# Mutating a nanobody against a thyroglobulin type-1 domain

The target was a thyroglobulin type-1 domain-containing protein from Percomorphaceae, a large group of fishes.

Target sequence: LNTVSVLLTTSTCFHTRPKTPCEHHKERAQATGSQGYPVAGAYVPQCDADGLYIPLQCHTSTGYCWCVNKDGQERAGTRTPPGSQPKDCVKPGETVGFR

The site combined short strands (L56 to C58, G63 and C65) with loops comprising A40 and G41, Q46 to D50, I54 and P55, T60 to T62, and P82 to P86. The binder was a 126-residue nanobody, numbered sequentially along its chain rather than by an antibody scheme.

Starting nanobody: QVQLVESGGGLVQPGGSLRLSCAASGSTFSESLMGWYRQAPGKQRELVAHIDPGGIPDYADSVKGRFTISRDNAKNTVYLQMNSLKPEDTAVYYCNEQTFTYNGGRGGTLTVRWSWGQGTQVTVSS

Computed backbone of the complex, before any changes:
Amino acid sequence: LNTVSVLLTTSTCFHTRPKTPCEHHKERAQATGSQGYPVAGAYVPQCDADGLYIPLQCHTSTGYCWCVNKDGQERAGTRTPPGSQPKDCVKPGETVGFR
Amino acid sequence: QVQLVESGGGLVQPGGSLRLSCAASGSTFSESLMGWYRQAPGKQRELVAHIDPGGIPDYADSVKGRFTISRDNAKNTVYLQMNSLKPEDTAVYYCNEQTFTYNGGRGGTLTVRWSWGQGTQVTVSS
Repeated sequence: LNTVSVLLTTSTCFHTRPKTPCEHHKERAQATGSQGYPVAGAYVPQCDADGLYIPLQCHTSTGYCWCVNKDGQERAGTRTPPGSQPKDCVKPGETVGFR
Repeated sequence: QVQLVESGGGLVQPGGSLRLSCAASGSTFSESLMGWYRQAPGKQRELVAHIDPGGIPDYADSVKGRFTISRDNAKNTVYLQMNSLKPEDTAVYYCNEQTFTYNGGRGGTLTVRWSWGQGTQVTVSS
């Protein structure tokens, strides 16, 4: 009886974390439809298991991709159109360019 | 391994119509961004149209109102209906598939890959 209640309280305290900015952004993108469904073609952020923005982000409906910092802000000069090679967002010191 | 095979090109008079087809194999077609690009002699390859997995199309300004892109996910095929053709539409037309592979684990990644077909020639001349 009380053992079950204690376990649930303990699990809640230890195993839940606040949603991250990326996870909130993803929820907002998925909830923009009139019925709470994603709008077709909307950008949905890609977050990792820790809730961090994956360094490379893409809008899969248009094929545009770009690099982001930890706050989800686009790094200038990194946006690529569809059909182009996206930048390598995780290699420090690498010159973004052709090839 | 993804293979894209275009068909439907040819010689047509100005004002005529053609329908291009692109059959995909070895891909996750229903989850891919599909597109048509073209390259005229001496020019860079340019986007003509693309269509997302949900069927939302987008067009280059030069073809809006004349071309229609569509997809049939059951047949893994994308189409380009080309109406009111003009001599400036003369080019090799290429099918493109762009895929996005999401790995959401710790240190997760997004990998973008694209595949090109061999091209099909469209010639608009009197």

All structures and binding outcomes here were computed, and none was measured. Each design added mutations to the baseline, the best design up to that point, and was compared with it. Mutations always refer to the nanobody.

## 1. I56L and L110E

I56 in CDR2 rested on the target's A40, and L110 in CDR3 lay along target residues L56, Q57 and C58. Predicted binding was far weaker, and the complex could not be modelled reliably. A carboxylate on that largely nonpolar strand would plausibly be costly to bury, though I56L may have contributed.

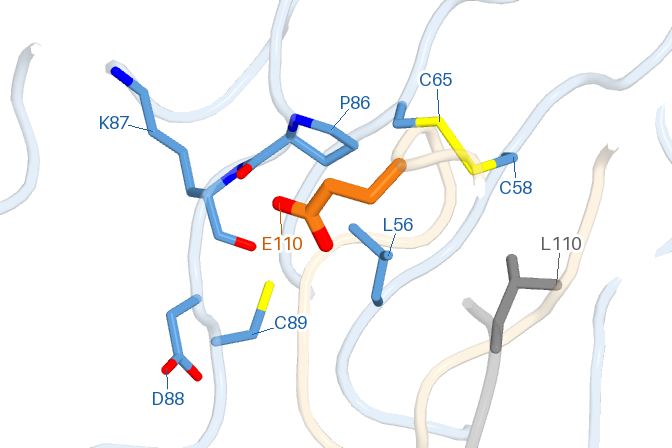
L110E overlaid on the earlier pose near target L56, C58 and C65, with the old side chain gray, the new one orange and target residues blue. These views use one predicted model apiece and draw its polar contacts as dashes; the text follows the consensus of the predictions, so the two can differ.

## 2. F100W and N103M

In CDR3, F100 sat against the target's C58 and T60, while N103 only grazed its I54. Predicted affinity decreased. Tryptophan kept the phenylalanine's partners, methionine found no lasting contact, and the nanobody's W114 reached target G83. These contacts did not explain the decline.

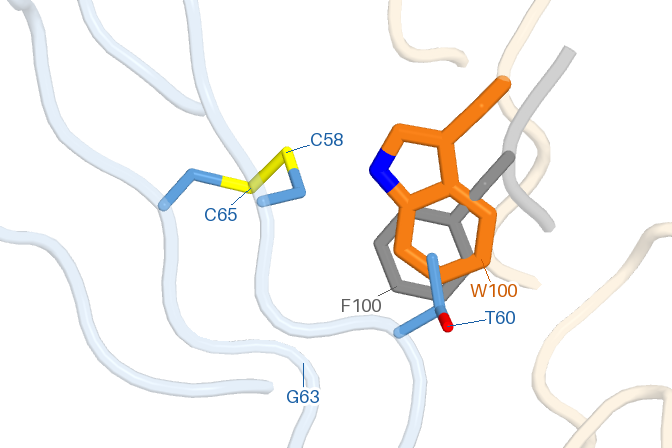
F100W beside target C58, T60, G63 and C65.

## 3. H50W and Q98F

H50 in CDR2 leaned on the target's T62, and Q98 in CDR3 hydrogen-bonded to the target backbone at G63 and G83. The pair was expected to hurt, and no dependable pose emerged. Added bulk may have crowded the interface, and phenylalanine could not supply glutamine's hydrogen bonds.

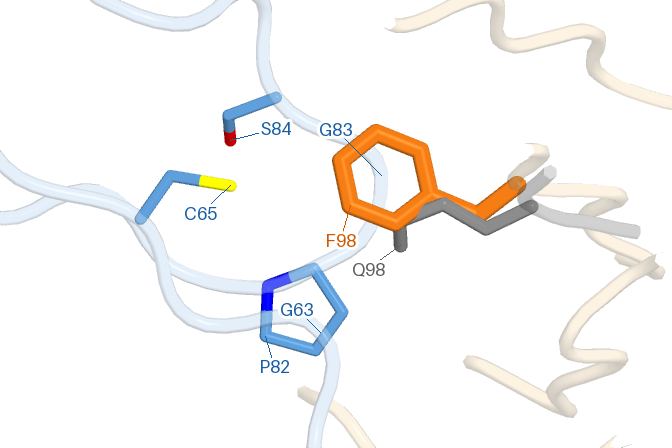
Q98F near target G63, C65 and P82 to S84.

## 4. D52H and L110F

D52 in CDR2 nestled against the target's S61 and hydrogen-bonded to it, while L110 covered the target strand from L56 to C58. By the model, this design was much less likely to bind, and its placement was uncertain. Either new ring might have been too large for the space it inherited.

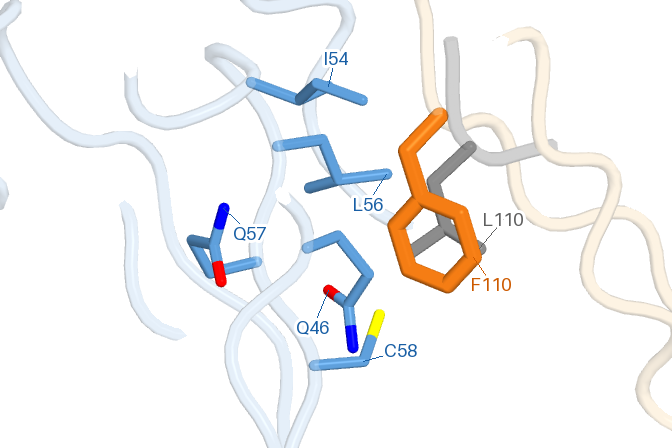
L110F with target Q46, I54 and L56 to C58.

## 5. D52V and G105V

Valine replaced both D52, the partner of target S61, and G105, a CDR3 residue that skimmed target D48 and A49. The result was a poorer predicted binder. V52 still touched S61 but could not hydrogen-bond to it, and V105 stayed peripheral. The lost bond may have outweighed new contacts from the nanobody's G107 backbone to D48 and from W114 to G83.

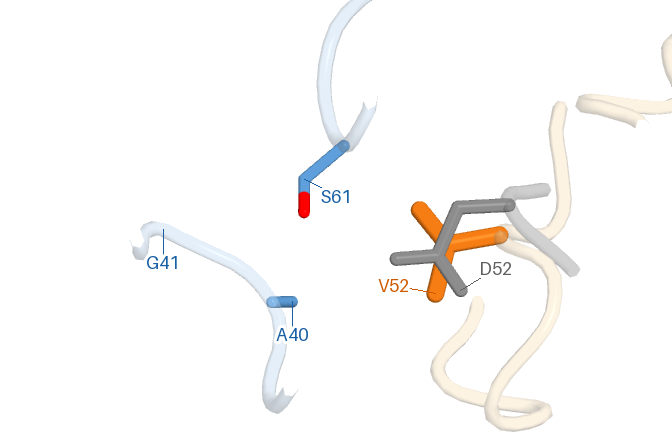
D52V beside target A40, G41 and S61.

## 6. Q98R and R106S

Q98 had bonded to the backbone of target G63 and G83, and R106 in CDR3 had formed a salt bridge with target D50. Predicted binding was weaker. R98 hydrogen-bonded to the backbone of G63, P82 and S84 and lay against P82, S106 hydrogen-bonded to D50, and the nanobody's framework residue Y37 settled against G83. Despite these contacts, a long, charged side chain at 98 may have been hard to accommodate, or the salt bridge may have been missed.

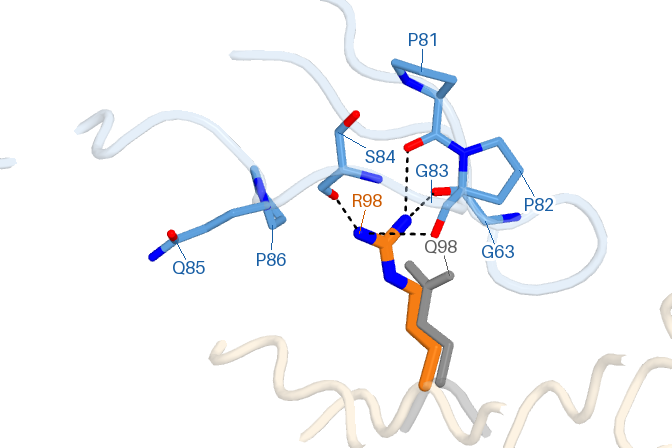
Q98R among target G63 and P81 to P86.

## 7. Q98F and T109K

Phenylalanine again replaced the backbone-binding Q98, this time alongside lysine for T109, a CDR3 residue that brushed target I54. Predicted affinity fell. F98 lay against the target's G63 and C65, K109 remained marginal, and the nanobody's W114 lost P86 while gaining G83. The ring may have displaced its neighbour, although both mutations could have mattered.

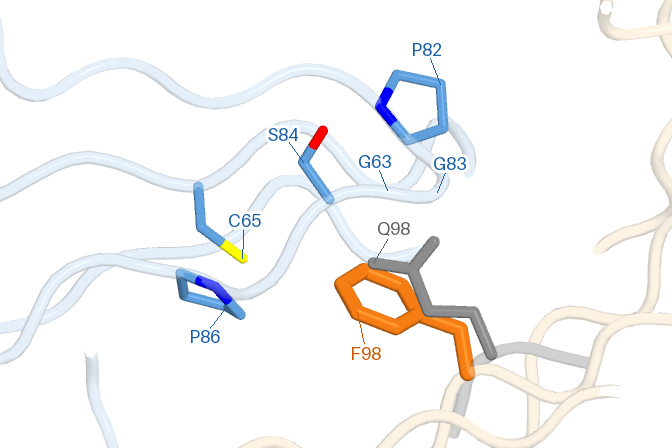
Q98F near target G63, C65, G83 and P86.

## 8. Y102V and R106S

Y102 in CDR3 lay on the target's Q46 and I54 and hydrogen-bonded to the backbone of C47, while R106 paired with target D50. Predicted affinity increased, and this became the baseline. V102 kept Q46 and I54 without the C47 bond, and S106 exchanged the salt bridge for a hydrogen bond.

Since R106S was also in design 6, the difference between the two lay at positions 98 and 102. A compact, β-branched valine may have suited this loop better than tyrosine.

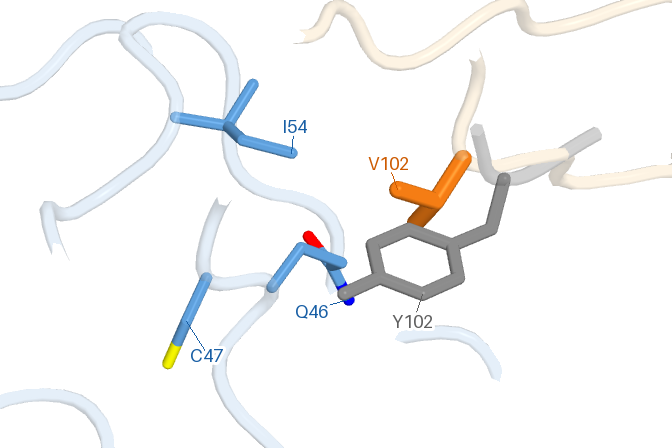
Y102V beside target Q46, C47 and I54.

## 9. Q98S and F100Y

In the new baseline, Q98 bonded to the backbone of target G83, and F100 still met C58 and T60. These changes were expected to hurt. Y100 held the same partners, but S98 made no consistent contact, and the nanobody's Y37 lost its hydrogen bond to the P82 backbone. Loosening around that target loop was one possible cause, and the added hydroxyl at 100 another.

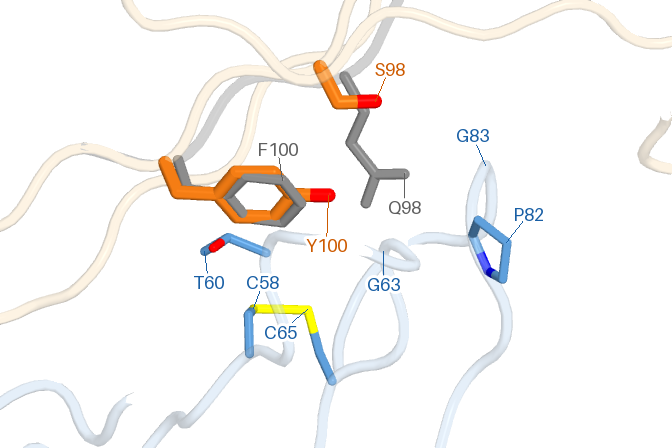
F100Y and Q98S with target C58, T60, G63, C65, P82 and G83.

## 10. D52F and G108S

D52 hydrogen-bonded to target S61, and G108 in CDR3 passed lightly by target D48, I54 and P55. Predicted binding was much weaker, with no trustworthy model of the complex. As in designs 4 and 5, losing the small polar aspartate was a suspect, though serine could also have restricted a turn that needed glycine.

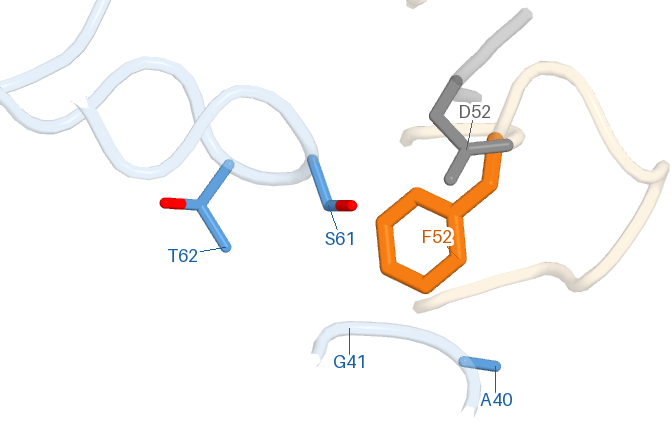
D52F near target A40, G41, S61 and T62.

## 11. H50F and F100M

H50 had rested on the target's T62, and F100 on its C58 and T60. This was a far poorer predicted binder, which the model could not place with confidence. Phenylalanine removed histidine's polarity and methionine traded a flat ring for a flexible chain, so either could have spoiled the fit around this target loop.

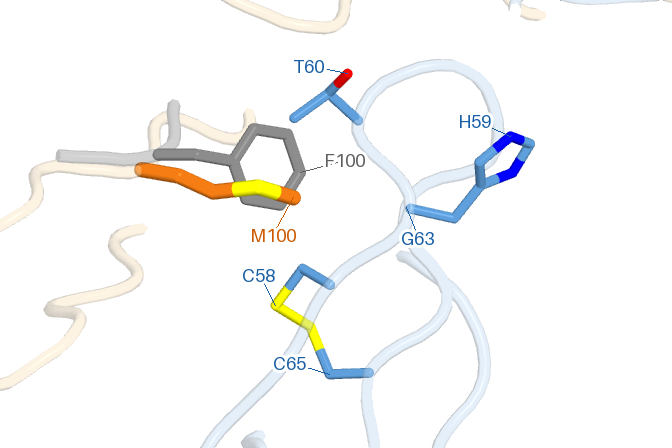
F100M beside target C58 to T60, G63 and C65.

## 12. L33K and W114L

L33 in CDR1 touched the target's S61 and T62, and W114 in CDR3 lay over its Q85 and P86. The model rated this design less likely to bind. The nanobody docked differently, with K33 forming a salt bridge to target D88 and L114 meeting I54. A charge in place of leucine may have disfavored the original arrangement.

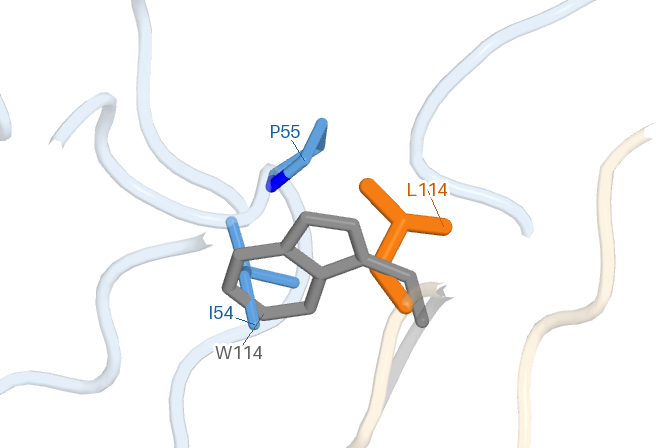
W114L near target I54 and P55, with the old binder overlaid on the new pose.

## 13. L33I and N96E

L33 sat against target S61 and T62, whereas N96, at the base of CDR3, only just reached G83. Predicted affinity dropped sharply, and the pose was unresolved. Isoleucine's earlier branch point may have fitted badly, or glutamate may have put an unpaired charge near the target backbone.

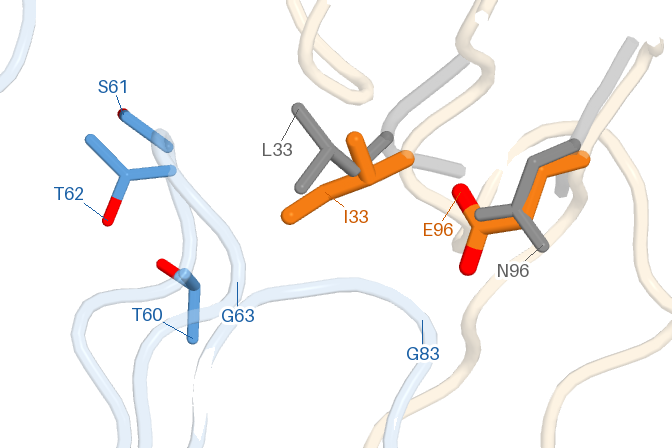
L33I and N96E with target T60 to G63 and G83.

## 14. G104S and W114I

G104 in CDR3 had no persistent target contact in this baseline, and W114 covered target Q85 and P86. Predicted binding was stronger, so both mutations were carried forward. S104 restored a backbone-to-backbone hydrogen bond with target A49 that the starting design had made. I114 sat against G83 and S84, and the nanobody's Y37 gained a bond to the G83 backbone. Serine may have steadied CDR3 while the smaller isoleucine let the target loop approach.

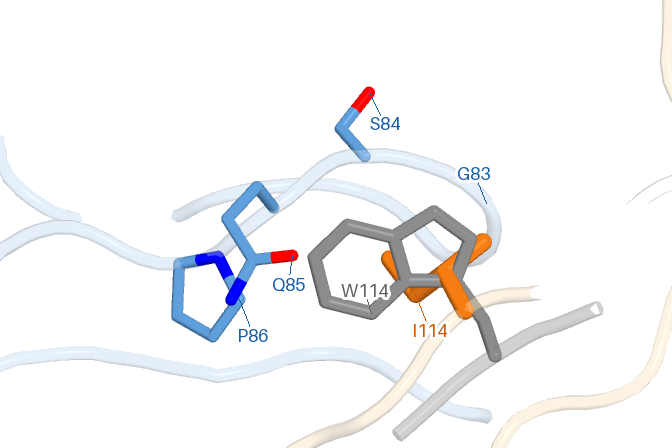
W114I beside target G83 to P86.

## 15. L33Y and I114L

L33 now touched target T62, and I114 touched G83 and S84. The combination was expected to hurt considerably. L114 kept those partners, and Y33 lay against target T60 and hydrogen-bonded to it, but the nanobody's D52 lost S61 altogether. Tyrosine had probably gained its contact at the expense of a more useful one.

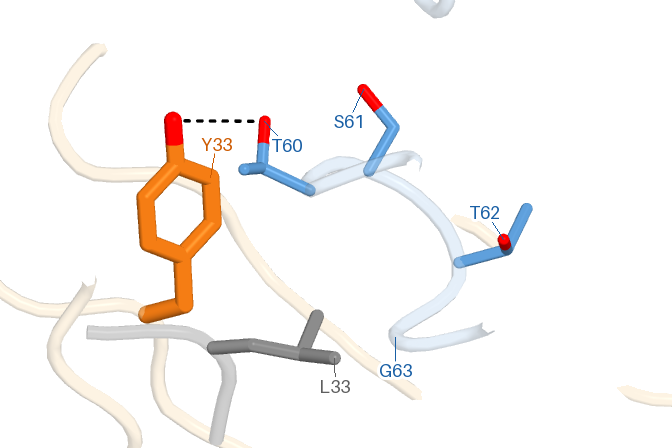
L33Y next to target T60 to G63.

## 16. P57I and Q98T

P57 in CDR2 made no sustained target contact, while Q98 bonded to the backbone of target G63 and G83. This was a better predicted binder and became the baseline. Neither new residue held a contact, but the nanobody's Y37 came to rest on P82, and I114 gave up G83.

The contacts left the gain largely unexplained. Q98's hydrogen bonds were evidently dispensable here, yet the serine in design 9 cautioned against crediting small size alone. Threonine's branching or the removal of proline may have acted indirectly.

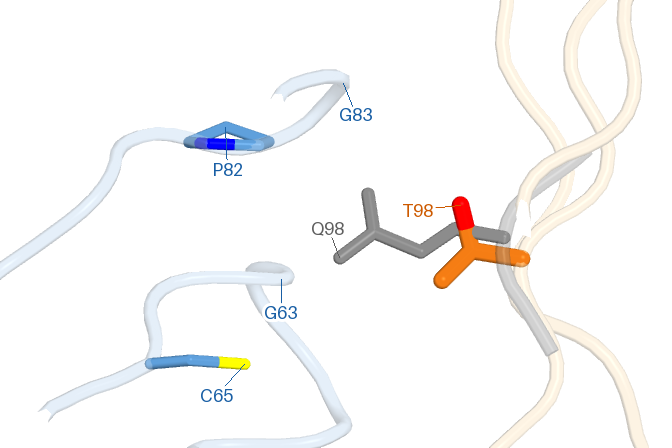
Q98T near target G63, C65, P82 and G83.

## 17. L33G and G105N

L33 by now only skirted target T60 to G63, and G105 grazed D48. Predicted affinity decreased steeply. G33 lost touch with the target, and N105 stayed marginal beside D48 and A49. The nanobody's H50 gained a bond to the S61 backbone, but Y37 lost its hydrogen bonds to P82 and G83 and its packing against G83. Leucine may therefore have supported the surrounding interface despite its light contact.

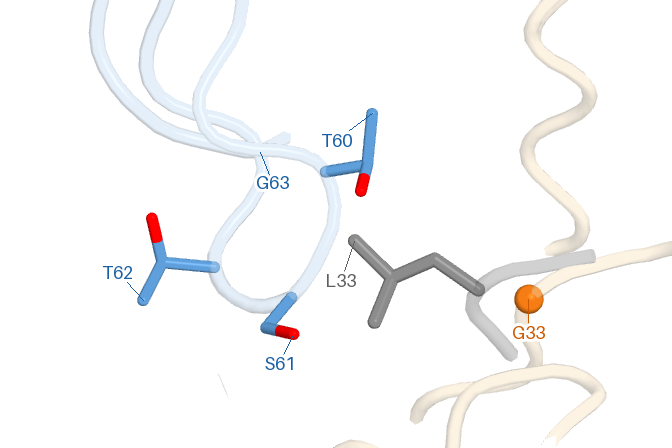
L33G beside target T60 to G63.

## 18. L33Y and L110Y

Tyrosine replaced both L33, at the edge of target T60 to G63, and L110, which lay on target Q46 and L56 to C58. The design was far less likely to bind, by the model, and yielded no reliable pose. Both rings may have been too bulky, consistent with designs 4 and 15.

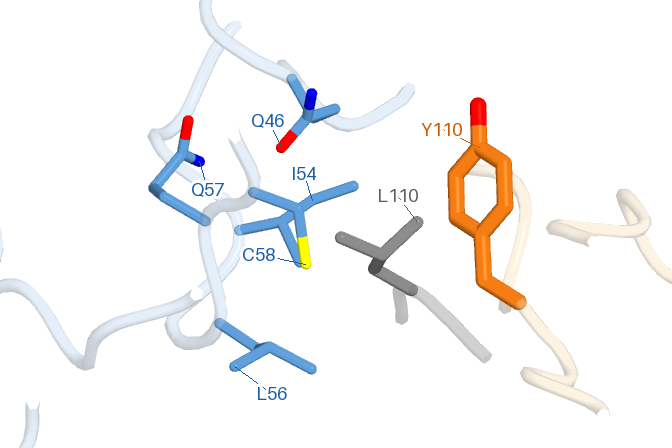
L110Y overlaid on the earlier pose near target Q46, I54 and L56 to C58.

## The final design and the target's preferences

Design 16 was the best overall, with a confidently modelled interface and far stronger predicted binding than the start. It carried P57I, Q98T, Y102V, G104S, R106S and W114I.

Final nanobody: QVQLVESGGGLVQPGGSLRLSCAASGSTFSESLMGWYRQAPGKQRELVAHIDPGGIIDYADSVKGRFTISRDNAKNTVYLQMNSLKPEDTAVYYCNETTFTVNSGSGGTLTVRISWGQGTQVTVSS

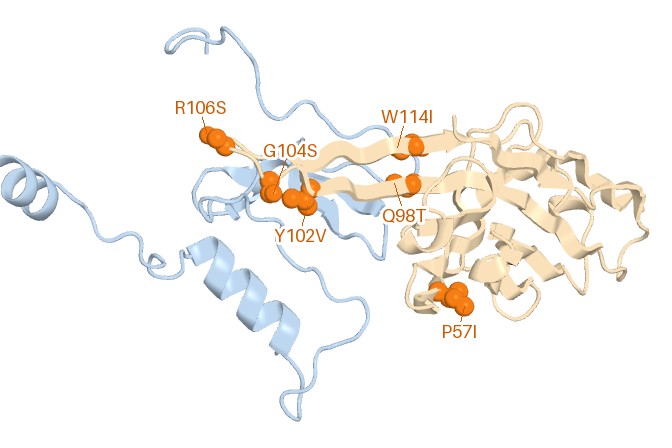
The final complex, with the target pale blue, the nanobody pale orange and side chains that differ from the start as orange spheres.

Because mutations came in pairs, preferences at single positions remain inferences. The predictions favored a hydrophobic CDR3 core, with F100 on the target's C58 and T60 and L110 along its Q46 and L56 to C58. In CDR2, they favored the small polar D52 at target S61, H50 at T62 and P82, and I56 at A40, with L33 retained nearby in CDR1.

The target's P82 to P86 loop was best served by the nanobody's Y37 bonding to its backbone, with nonpolar packing from V112, I114 and framework W116. Elsewhere, the models preferred compact side chains: threonine at 98, valine at 102 against target Q46, and serine at 104, whose backbone bonded to A49. The salt bridge to target D50 was not required.

The predictions argued against charge or aromatic bulk at 33 and 110, larger rings at 50 and 100, phenylalanine or arginine at 98, and giving up the hydrogen bond from 52. They favored preserving these interactions together over adding contacts for their own sake.